The target was a Mur ligase C-terminal domain-containing protein from unclassified Candidatus Sulfomarinibacter.

Target sequence: MAGREVLVDCAHNLEAARSLTRHLGGLDCKYNLIFSCLDDKPLDEMAAVLRPCVAEVAICPLADERAMPVDRLLAAFPGARVAETPLGCLEQLGDPVLAAGSIRLVGQLLADEDEL

Starting minibinder sequence: GWDEFFDEFEEAYKNLPKRRSVIHIFGIDPKEGSDPEVEEMILQALALAALLEKLRKKNKKDKDDKDFKKFIDIFFDIVEIIYDYVRNLLENQ

Predicted complex (target, then binder):
């Protein structure tokens, strides 16, 4: 991932987000989060579960017509950094980084990394 | 068109990138003795998501691309369902 290690987990629904936080609770450090999701996901509930388990957050829109609006993402993650792309989010965050919220986010990040 | 999509998809899938980001999936660490076949299925789902995104970007043609874009979206939804299924298998081990 642009010469950096990025932990990925799609975590694209509420139960998946809860499961991710259980795993994060067993780790030595808190991850910085890249997050985005589709507009039909229970964003507020997912964010409530994830926020206490991560350090800094960056959000971006998905390259998809069903992308959650950036204003909604920012409202769910107050104080989050905003970028136009997942790579933009990665550039704004220190290590370690986790990307979660949608399989499309992970796919975008992996595809963009292969082009660098 | 569609014939070119399937040819490109098959070739890209066969040539999965050798170098991958570190992938961390719920409840499964390769060193914890989880089922290697289930771990491989998750890696393949993530690789497929990356390939679909590359194909979507490569085929940004104007005309007749709405059907192709629909196909890509449906394929992403299928990959998501597979990912959820495999992840549930890992959590129940």
């Amino acid at each position: 991932m642009a010469g950096r290690e990025v932990l990925v987990d799609c975590a694209h629904n509420l139960e998946a987000a809860r499961s991710l936080t259980r795993h994060l609770g067993g780790l030595d450090c808190k991850y910085n989060l890249i997050f985005s999701c589709l507009d039909d996901k229970p964003l507020d509930e997912m964010a409530a579960v994830l926020r206490p388990c991560v350090a800094e957050v960056a959000i971006c829109p998905l390259a998809d017509e069903r992308a959650m609006p950036v204003d909604r993402l920012l409202a769910a993650f107050p104080g989050a950094r905003v970028a136009e792309t997942p790579l933009g989010c990665l550039e704004q965050l220190g290590d370690p980084v986790l990307a979660a919220g949608s399989i499309r986010l992970v796919g975008q990040l992996l595809a963009d990394e292969d082009e660098l | 068109g569609w014939d070119e999509f399937f040819d490109e998809f098959e070739e890209a899938y066969k040539n999965l990138p050798k170098r991958r980001s570190v992938i961390h999936i719920f409840g499964i660490d390769p060193k914890e003795g989880s089922d290697p076949e289930v771990e491989e299925m998750i890696l393949q789902a993530l690789a497929l998501a990356a390939l679909l995104e590359k194909l979507r970007k490569k085929n940004k043609k104007d005309k007749d691309d709405k059907d192709f874009k629909k196909f890509i979206d449906i394929f992403f939804d299928i990959v998501e369902i597979i990912y959820d299924y495999v992840r549930n298998l890992l959590e129940n081990q």

All structures and effects on binding described here were computational predictions, not laboratory measurements.

The first variant carried K57H+Y83W. Binder Lys57 had formed salt bridges with target Asp112 and Glu115, while binder Tyr83 had hydrogen-bonded to target Asp9 and rested against Cys10 and His12. Benchmarked against the starting design, the variant ranked about equally for predicted binding, so the start remained the incumbent, which only an improvement could replace. His57 had no stable partner, and Trp83 kept the Asp9 bond but left His12. The salt bridges appeared dispensable in this combination.

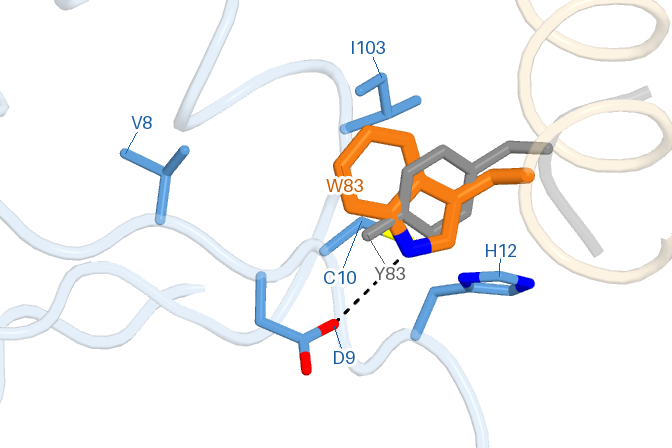
Y83W, with the old side chain in gray, the new one in orange, and target residues including Asp9, Cys10 and His12 in blue. Here and below, any dashes link polar atoms that lie close in one sampled model; the discussion ignores those that don't recur across predictions.

F26A shortened a binder loop residue that had grazed target Asp9 and His23. For predicted binding, the mutation was inconsequential. Ala26 contacted both residues and made a backbone hydrogen bond with target Val8, suggesting that the ring had contributed little.

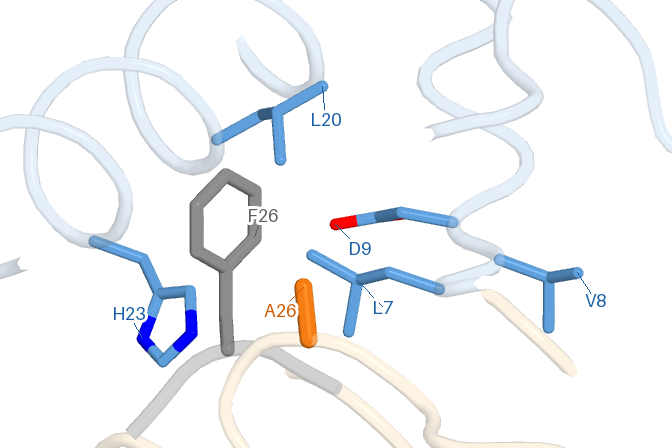
F26A near target Val8, Asp9 and His23, with the old binder superposed on the new pose.

I23F+A49Q altered the binder's strand, where Ile23 had touched target Val8, and its second helix, where Ala49 had touched target Ile103. The modelled complex seemed more loosely bound. The binder could not be placed reliably; either larger side chain may have crowded a close hydrophobic fit.

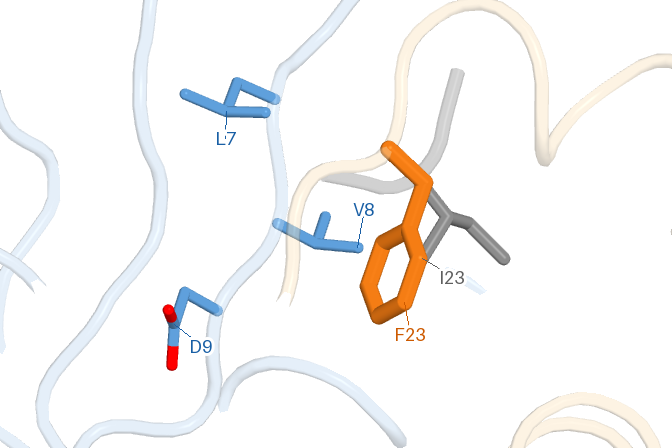
I23F beside target Leu7, Val8 and Asp9.

F76R replaced a ring on the binder's third helix that had lain against target Arg104. The variant ranked level with the incumbent for predicted binding. Arg76 still touched Arg104 and formed a salt bridge with target Asp64, an attraction perhaps cancelled by repulsion between the arginines.

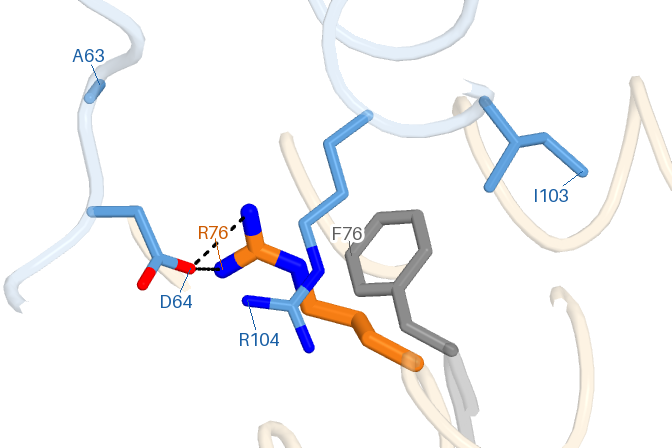
F76R with target Asp64, Ile103 and Arg104.

R56F changed a second-helix residue in marginal contact with target Ala63. It was computed to have little bearing on binding. Phe56 likewise only skimmed Ala63, probably gaining too little burial to matter.

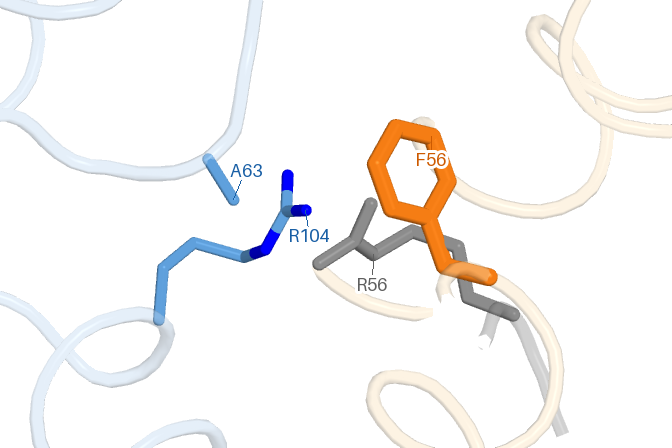
R56F near target Ala63 and Arg104.

I25M+V79S replaced binder Ile25, which had brushed target Val8, and binder Val79, which had leaned on target Ile103. The predicted complex seemed looser, and its arrangement was too uncertain to assign contacts. Both mutations removed branched hydrophobic side chains and may have disturbed packing, but their effects could not be separated.

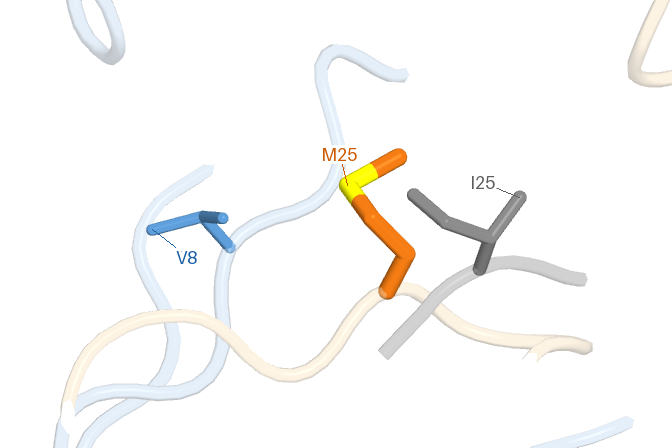
I25M beside target Val8.

S21T+E80K changed binder Ser21, previously against target Met1, and binder Glu80, against target His12 and Ile103. Compared with the incumbent, the variant ranked equally for predicted binding. Thr21 touched target Val6 and hydrogen-bonded to Glu113 and the Arg4 backbone. Lys80 kept the earlier contacts but approached target Lys41, whose like charge may have offset those gains.

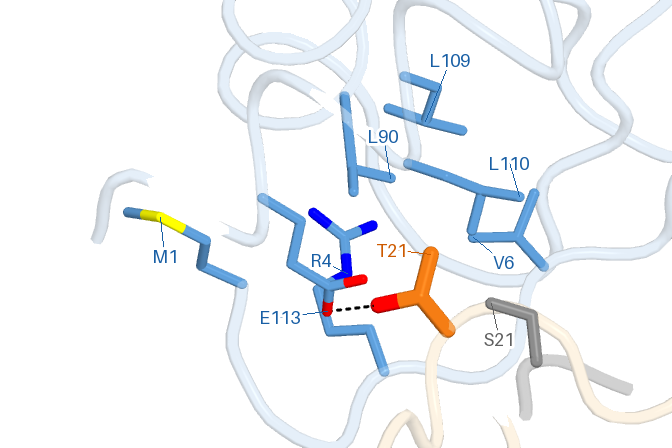
S21T among target Met1, Arg4, Val6 and Glu113.

V22L lengthened a binder loop residue that had contacted target Glu5. The mutation was neutral for modelled binding. Leu22 made only glancing contact with target Val6 and Glu113, so the added bulk apparently found no useful surface.

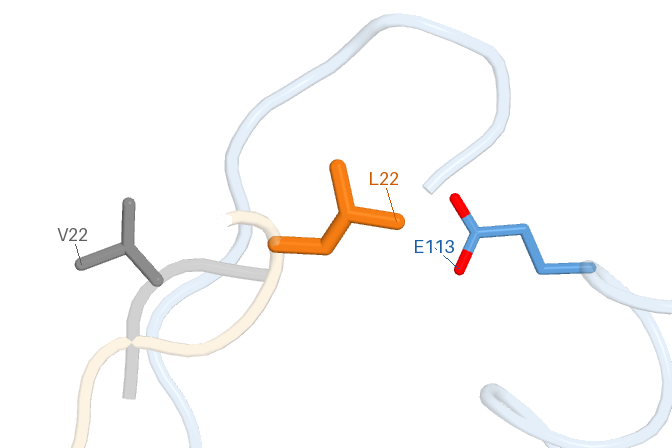
V22L near target Glu113, with the old binder superposed on the new pose.

F26Q put an amide in place of the binder ring that had grazed target Asp9 and His23. The computed complex seemed just as tightly bound. Gln26 settled against target Leu20 and His23, while binder Tyr83 lost its hydrogen bond to target Asp9, possibly an even trade.

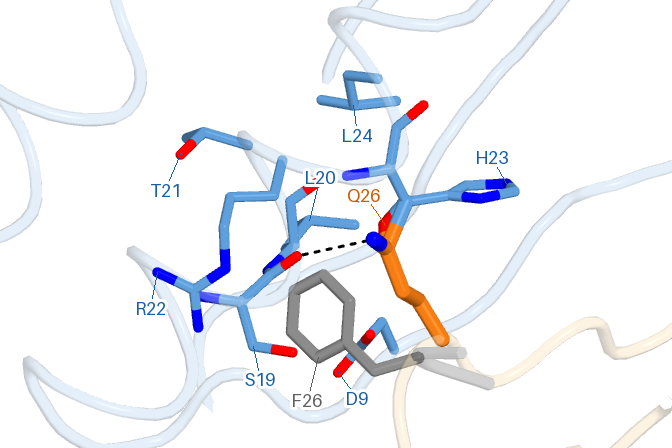
F26Q with target Asp9, Leu20 and His23.

V22Y+H24K changed binder Val22 and His24, which had touched target Glu5 and Leu7, respectively. Benchmarked against the incumbent, the variant ranked higher for predicted binding and replaced it. Tyr22 lay against target Met1 and Glu113, and Lys24 kept the Leu7 contact while forming a salt bridge with Glu5. Both made backbone hydrogen bonds with target Val6, and Lys24 also with Val8. Better pairing between the binder and target strands was a plausible cause, although neither mutation was tested alone.

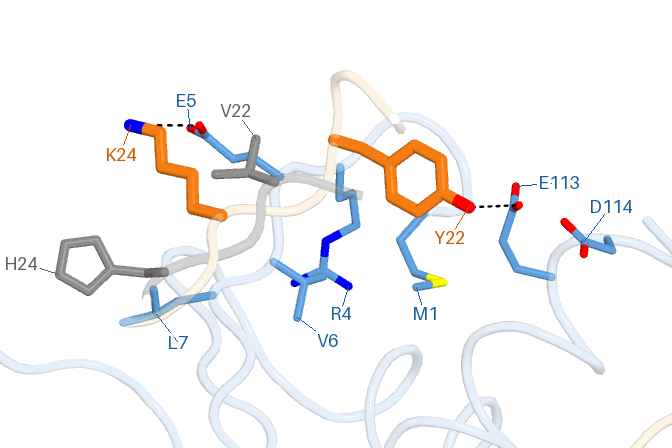
V22Y+H24K along target Met1, Glu5, Val6, Leu7 and Glu113.

K57I+D77Y, made on this new incumbent, removed two binder charges: Lys57 had paired with target Asp112 and Glu115, and Asp77 with target Arg66. For predicted binding, the combination was harmful. Neither new residue held a steady contact, and binder Glu80 parted from target His12. Because losing the Lys57 bridges had been tolerated earlier, the change at Asp77 was a reasonable, unproven suspect.

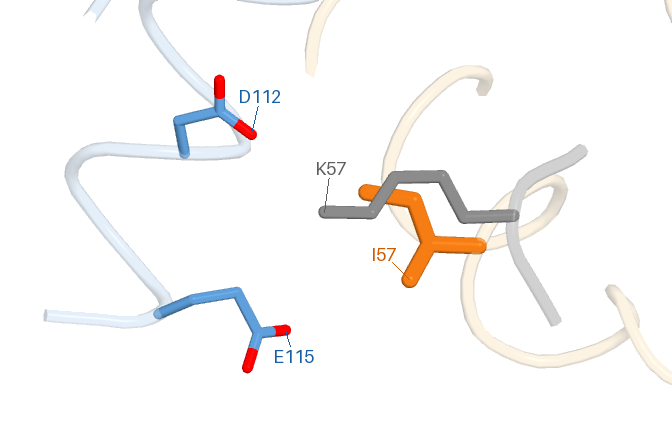
K57I near target Asp112 and Glu115.

K24F+F26A replaced binder Lys24, which had engaged target Glu5 through Val8, and binder Phe26, by then backbone-bonded to target Val8 and touching Asp9, Ser19, Leu20 and His23. The modelled complex seemed more loosely bound. Both new residues made only faint contacts, and binder Tyr22 lost its backbone bond to target Val6, suggesting that the paired strands had separated.

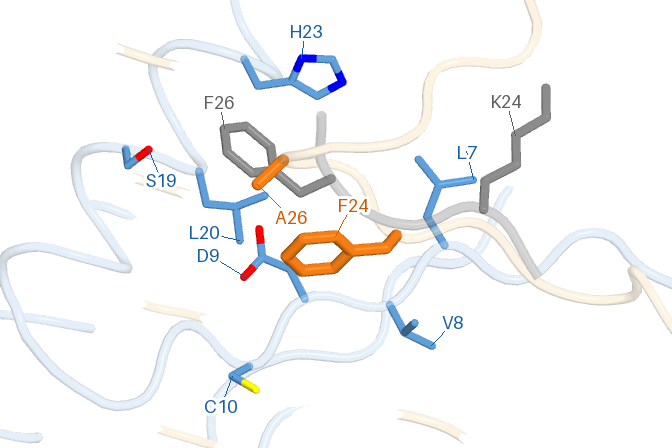
K24F+F26A with target Leu7, Val8, Asp9 and His23.

D73Y+V79T altered the binder's third helix, where Asp73 had bridged to target Arg104 near the like-charged Asp64, and Val79 had touched target Ile103. The variant tied with the incumbent for predicted binding. Tyr73 rested on Asp64 and Arg104, perhaps giving up attraction and repulsion in similar measure. Thr79, shaped much like valine, preserved the Ile103 contact.

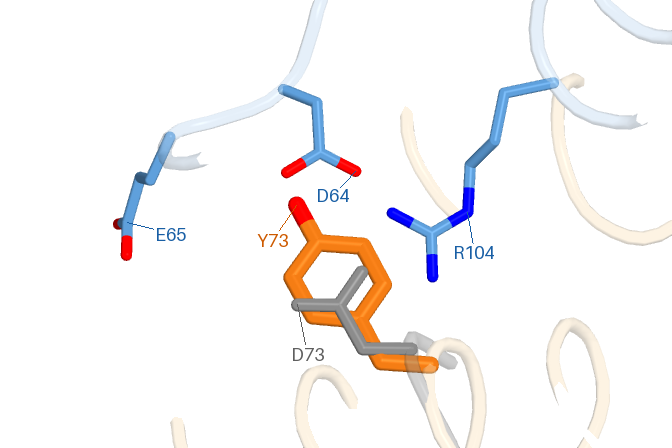
D73Y beside target Asp64, Glu65 and Arg104.

E80L replaced a binder glutamate that had touched target His12 and Ile103 and, in this incumbent, formed a salt bridge with Lys41. The mutation was predicted to harm binding. Leu80 retained both packing partners but could not pair with Lys41, implying that the charge was useful in this background.

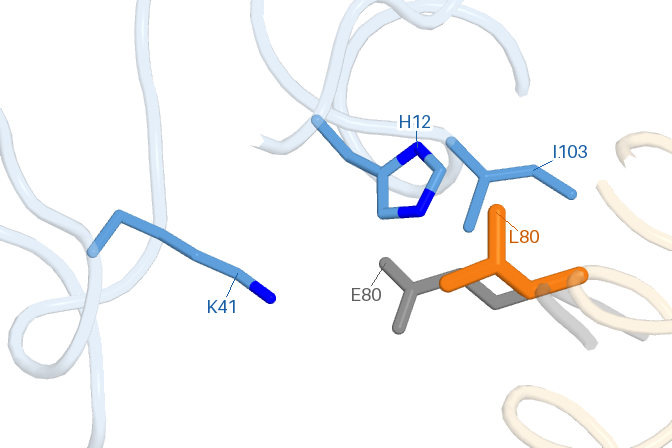
E80L with target His12, Lys41 and Ile103.

K24L changed the binder strand residue that had paired with target Glu5, touched Leu7 and bonded to the Val6 and Val8 backbones. The predicted complex seemed less tightly bound. Leu24 kept only the Val8 bond and met target His23, while binder Ile23 and Phe26 lost interactions with Val8. As with the variant containing K24F, a hydrophobic residue here appeared to unsettle strand alignment.

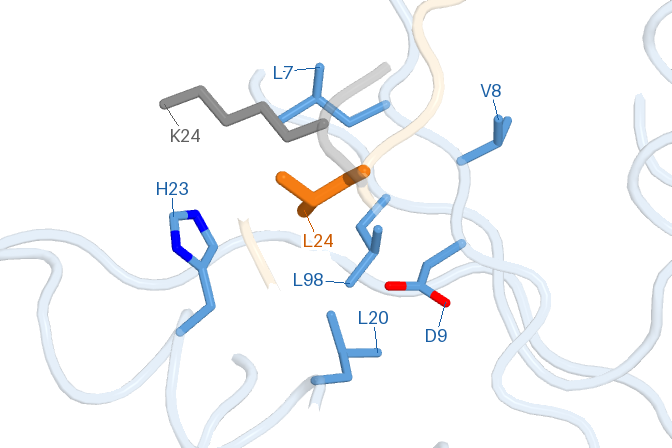
K24L near target Leu7, Val8 and His23, with the old binder superposed on the new pose.

R19K+K57R exchanged basic residues at binder Arg19, which had lacked a stable partner, and binder Lys57, which had bridged to target Asp112 and Glu115. The variant outranked the incumbent for predicted binding, and both mutations were carried forward. Lys19 remained unengaged and Arg57 made the same bridges. Arginine's broader charged group may have suited the acidic pair, but the contacts did not explain the gain.

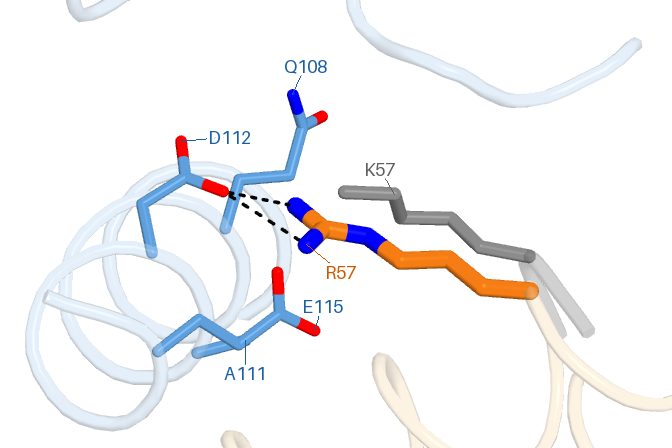
K57R with target Gln108, Ala111, Asp112 and Glu115.

F26A was then applied to the updated incumbent, in which binder Phe26 had touched target Asp9 and His23 and bonded to the Val8 backbone. For predicted binding, the mutation was beneficial, and it was retained. Ala26 kept the backbone bond and contacted target Leu7. Binder Leu46 gained contact with target Val106, and binder Tyr83 with target Ile103 and the Cys10 backbone. The smaller residue may have let the helices seat better, though only in a suitable background, since F26A had been neutral at the start and unfavorable alongside K24F.

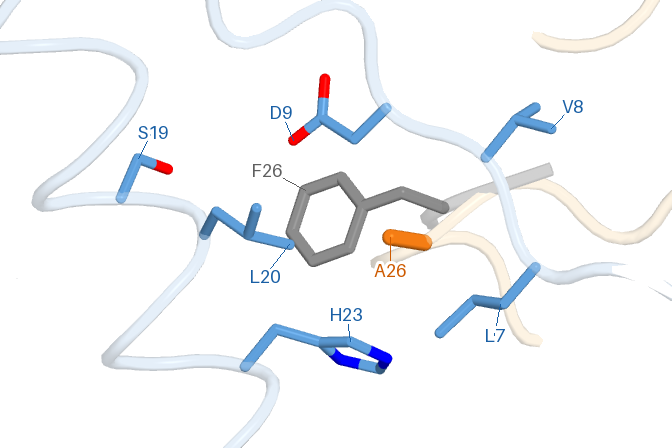
F26A among target Leu7, Val8, Asp9 and His23.

P30A+D67K changed a loop residue and a third-helix residue of the binder, neither in sustained contact with the target. The modelled complex seemed more loosely bound. Both positions stayed unengaged, and binder Ala26 gained contact with target His23, which did not account for the decline. An indirect effect, such as greater loop flexibility without proline, was possible.

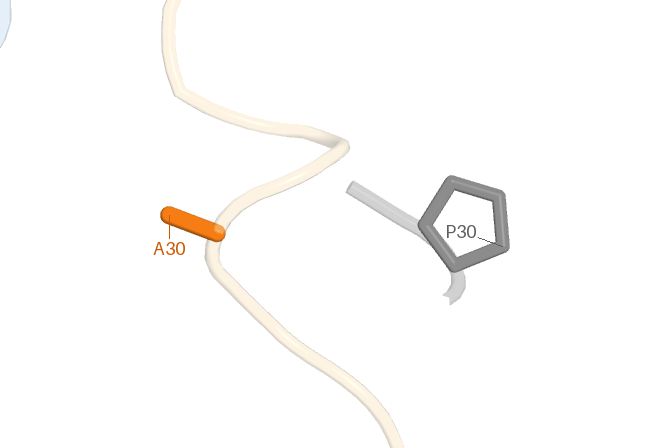
P30A, with the old binder superposed on the new pose and no target residue near enough to draw.

A12I+E53Q replaced binder Ala12, a first-helix residue without a stable target partner, and binder Glu53, which had lain against target Gly107, Gln108 and Ala111. Against the incumbent, the variant ranked far lower for predicted binding. Ile12 brushed target Asp114, while Gln53 lost Ala111 and hydrogen-bonded to the target Arg104 backbone. Binder Lys19 took over a salt bridge to Asp114 from binder Arg20, and contacts with target Leu110 and Val106 were lost by binder Arg20 and Leu46, respectively. The binder may have shifted along the target helix, through either mutation or both.

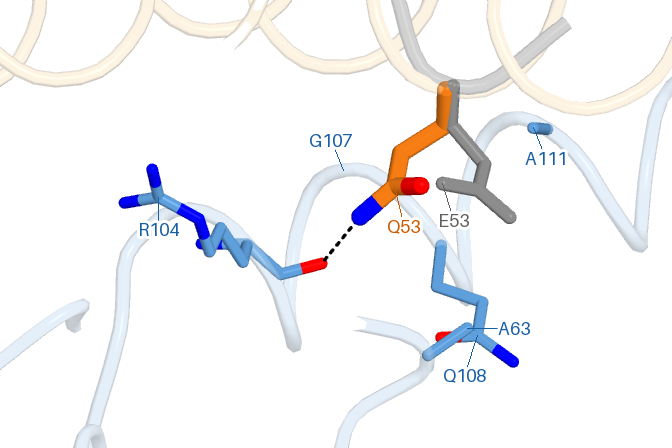
E53Q with target Arg104, Gly107, Gln108 and Ala111.

The best design overall carried R19K+V22Y+H24K+F26A+K57R. It ranked far above the start for predicted binding, and its interface was modelled with confidence.

Final sequence: GWDEFFDEFEEAYKNLPKKRSYIKIAGIDPKEGSDPEVEEMILQALALAALLEKLRRKNKKDKDDKDFKKFIDIFFDIVEIIYDYVRNLLENQ

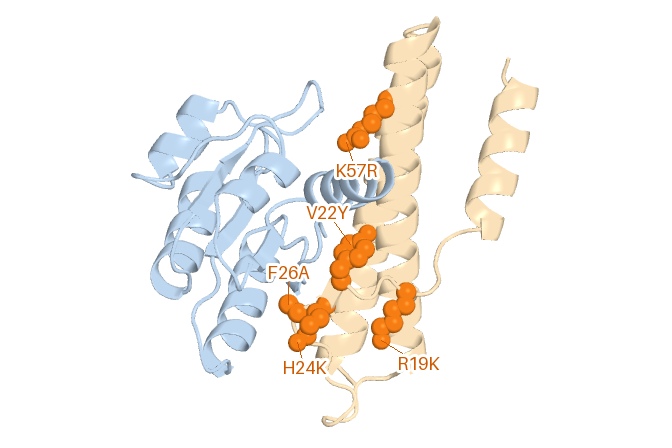
The final complex, with the target in pale blue, the binder in pale orange and side chains differing from the start as orange spheres.

The predictions favored a binder strand paired, backbone to backbone, with target Val6 and Val8. The best arrangement had aromatic Tyr22, aliphatic Ile23, long and basic Lys24 and, once the other retained mutations were present, small Ala26. On the binder helices, compact nonpolar Ala49, Ala50 and Val79, together with Leu46, covered target Ile103, Val106 and Leu110, while binder position 83 offered an aromatic hydrogen-bond donor to target Asp9. Complementary charges surrounded this core: binder Arg57 faced target Asp112 and Glu115, binder Asp77 faced target Arg66 and Arg104, and binder Glu80 faced target Lys41.

The predictions disfavored hydrophobic replacements for binder Lys24 or Glu80. They also argued against I23F+A49Q, I25M+V79S, K57I+D77Y, P30A+D67K and especially A12I+E53Q, although no single mutation in these pairs could be blamed. Additional local contacts were often insufficient, and the favored designs kept strand pairing, helix packing and charge matching together.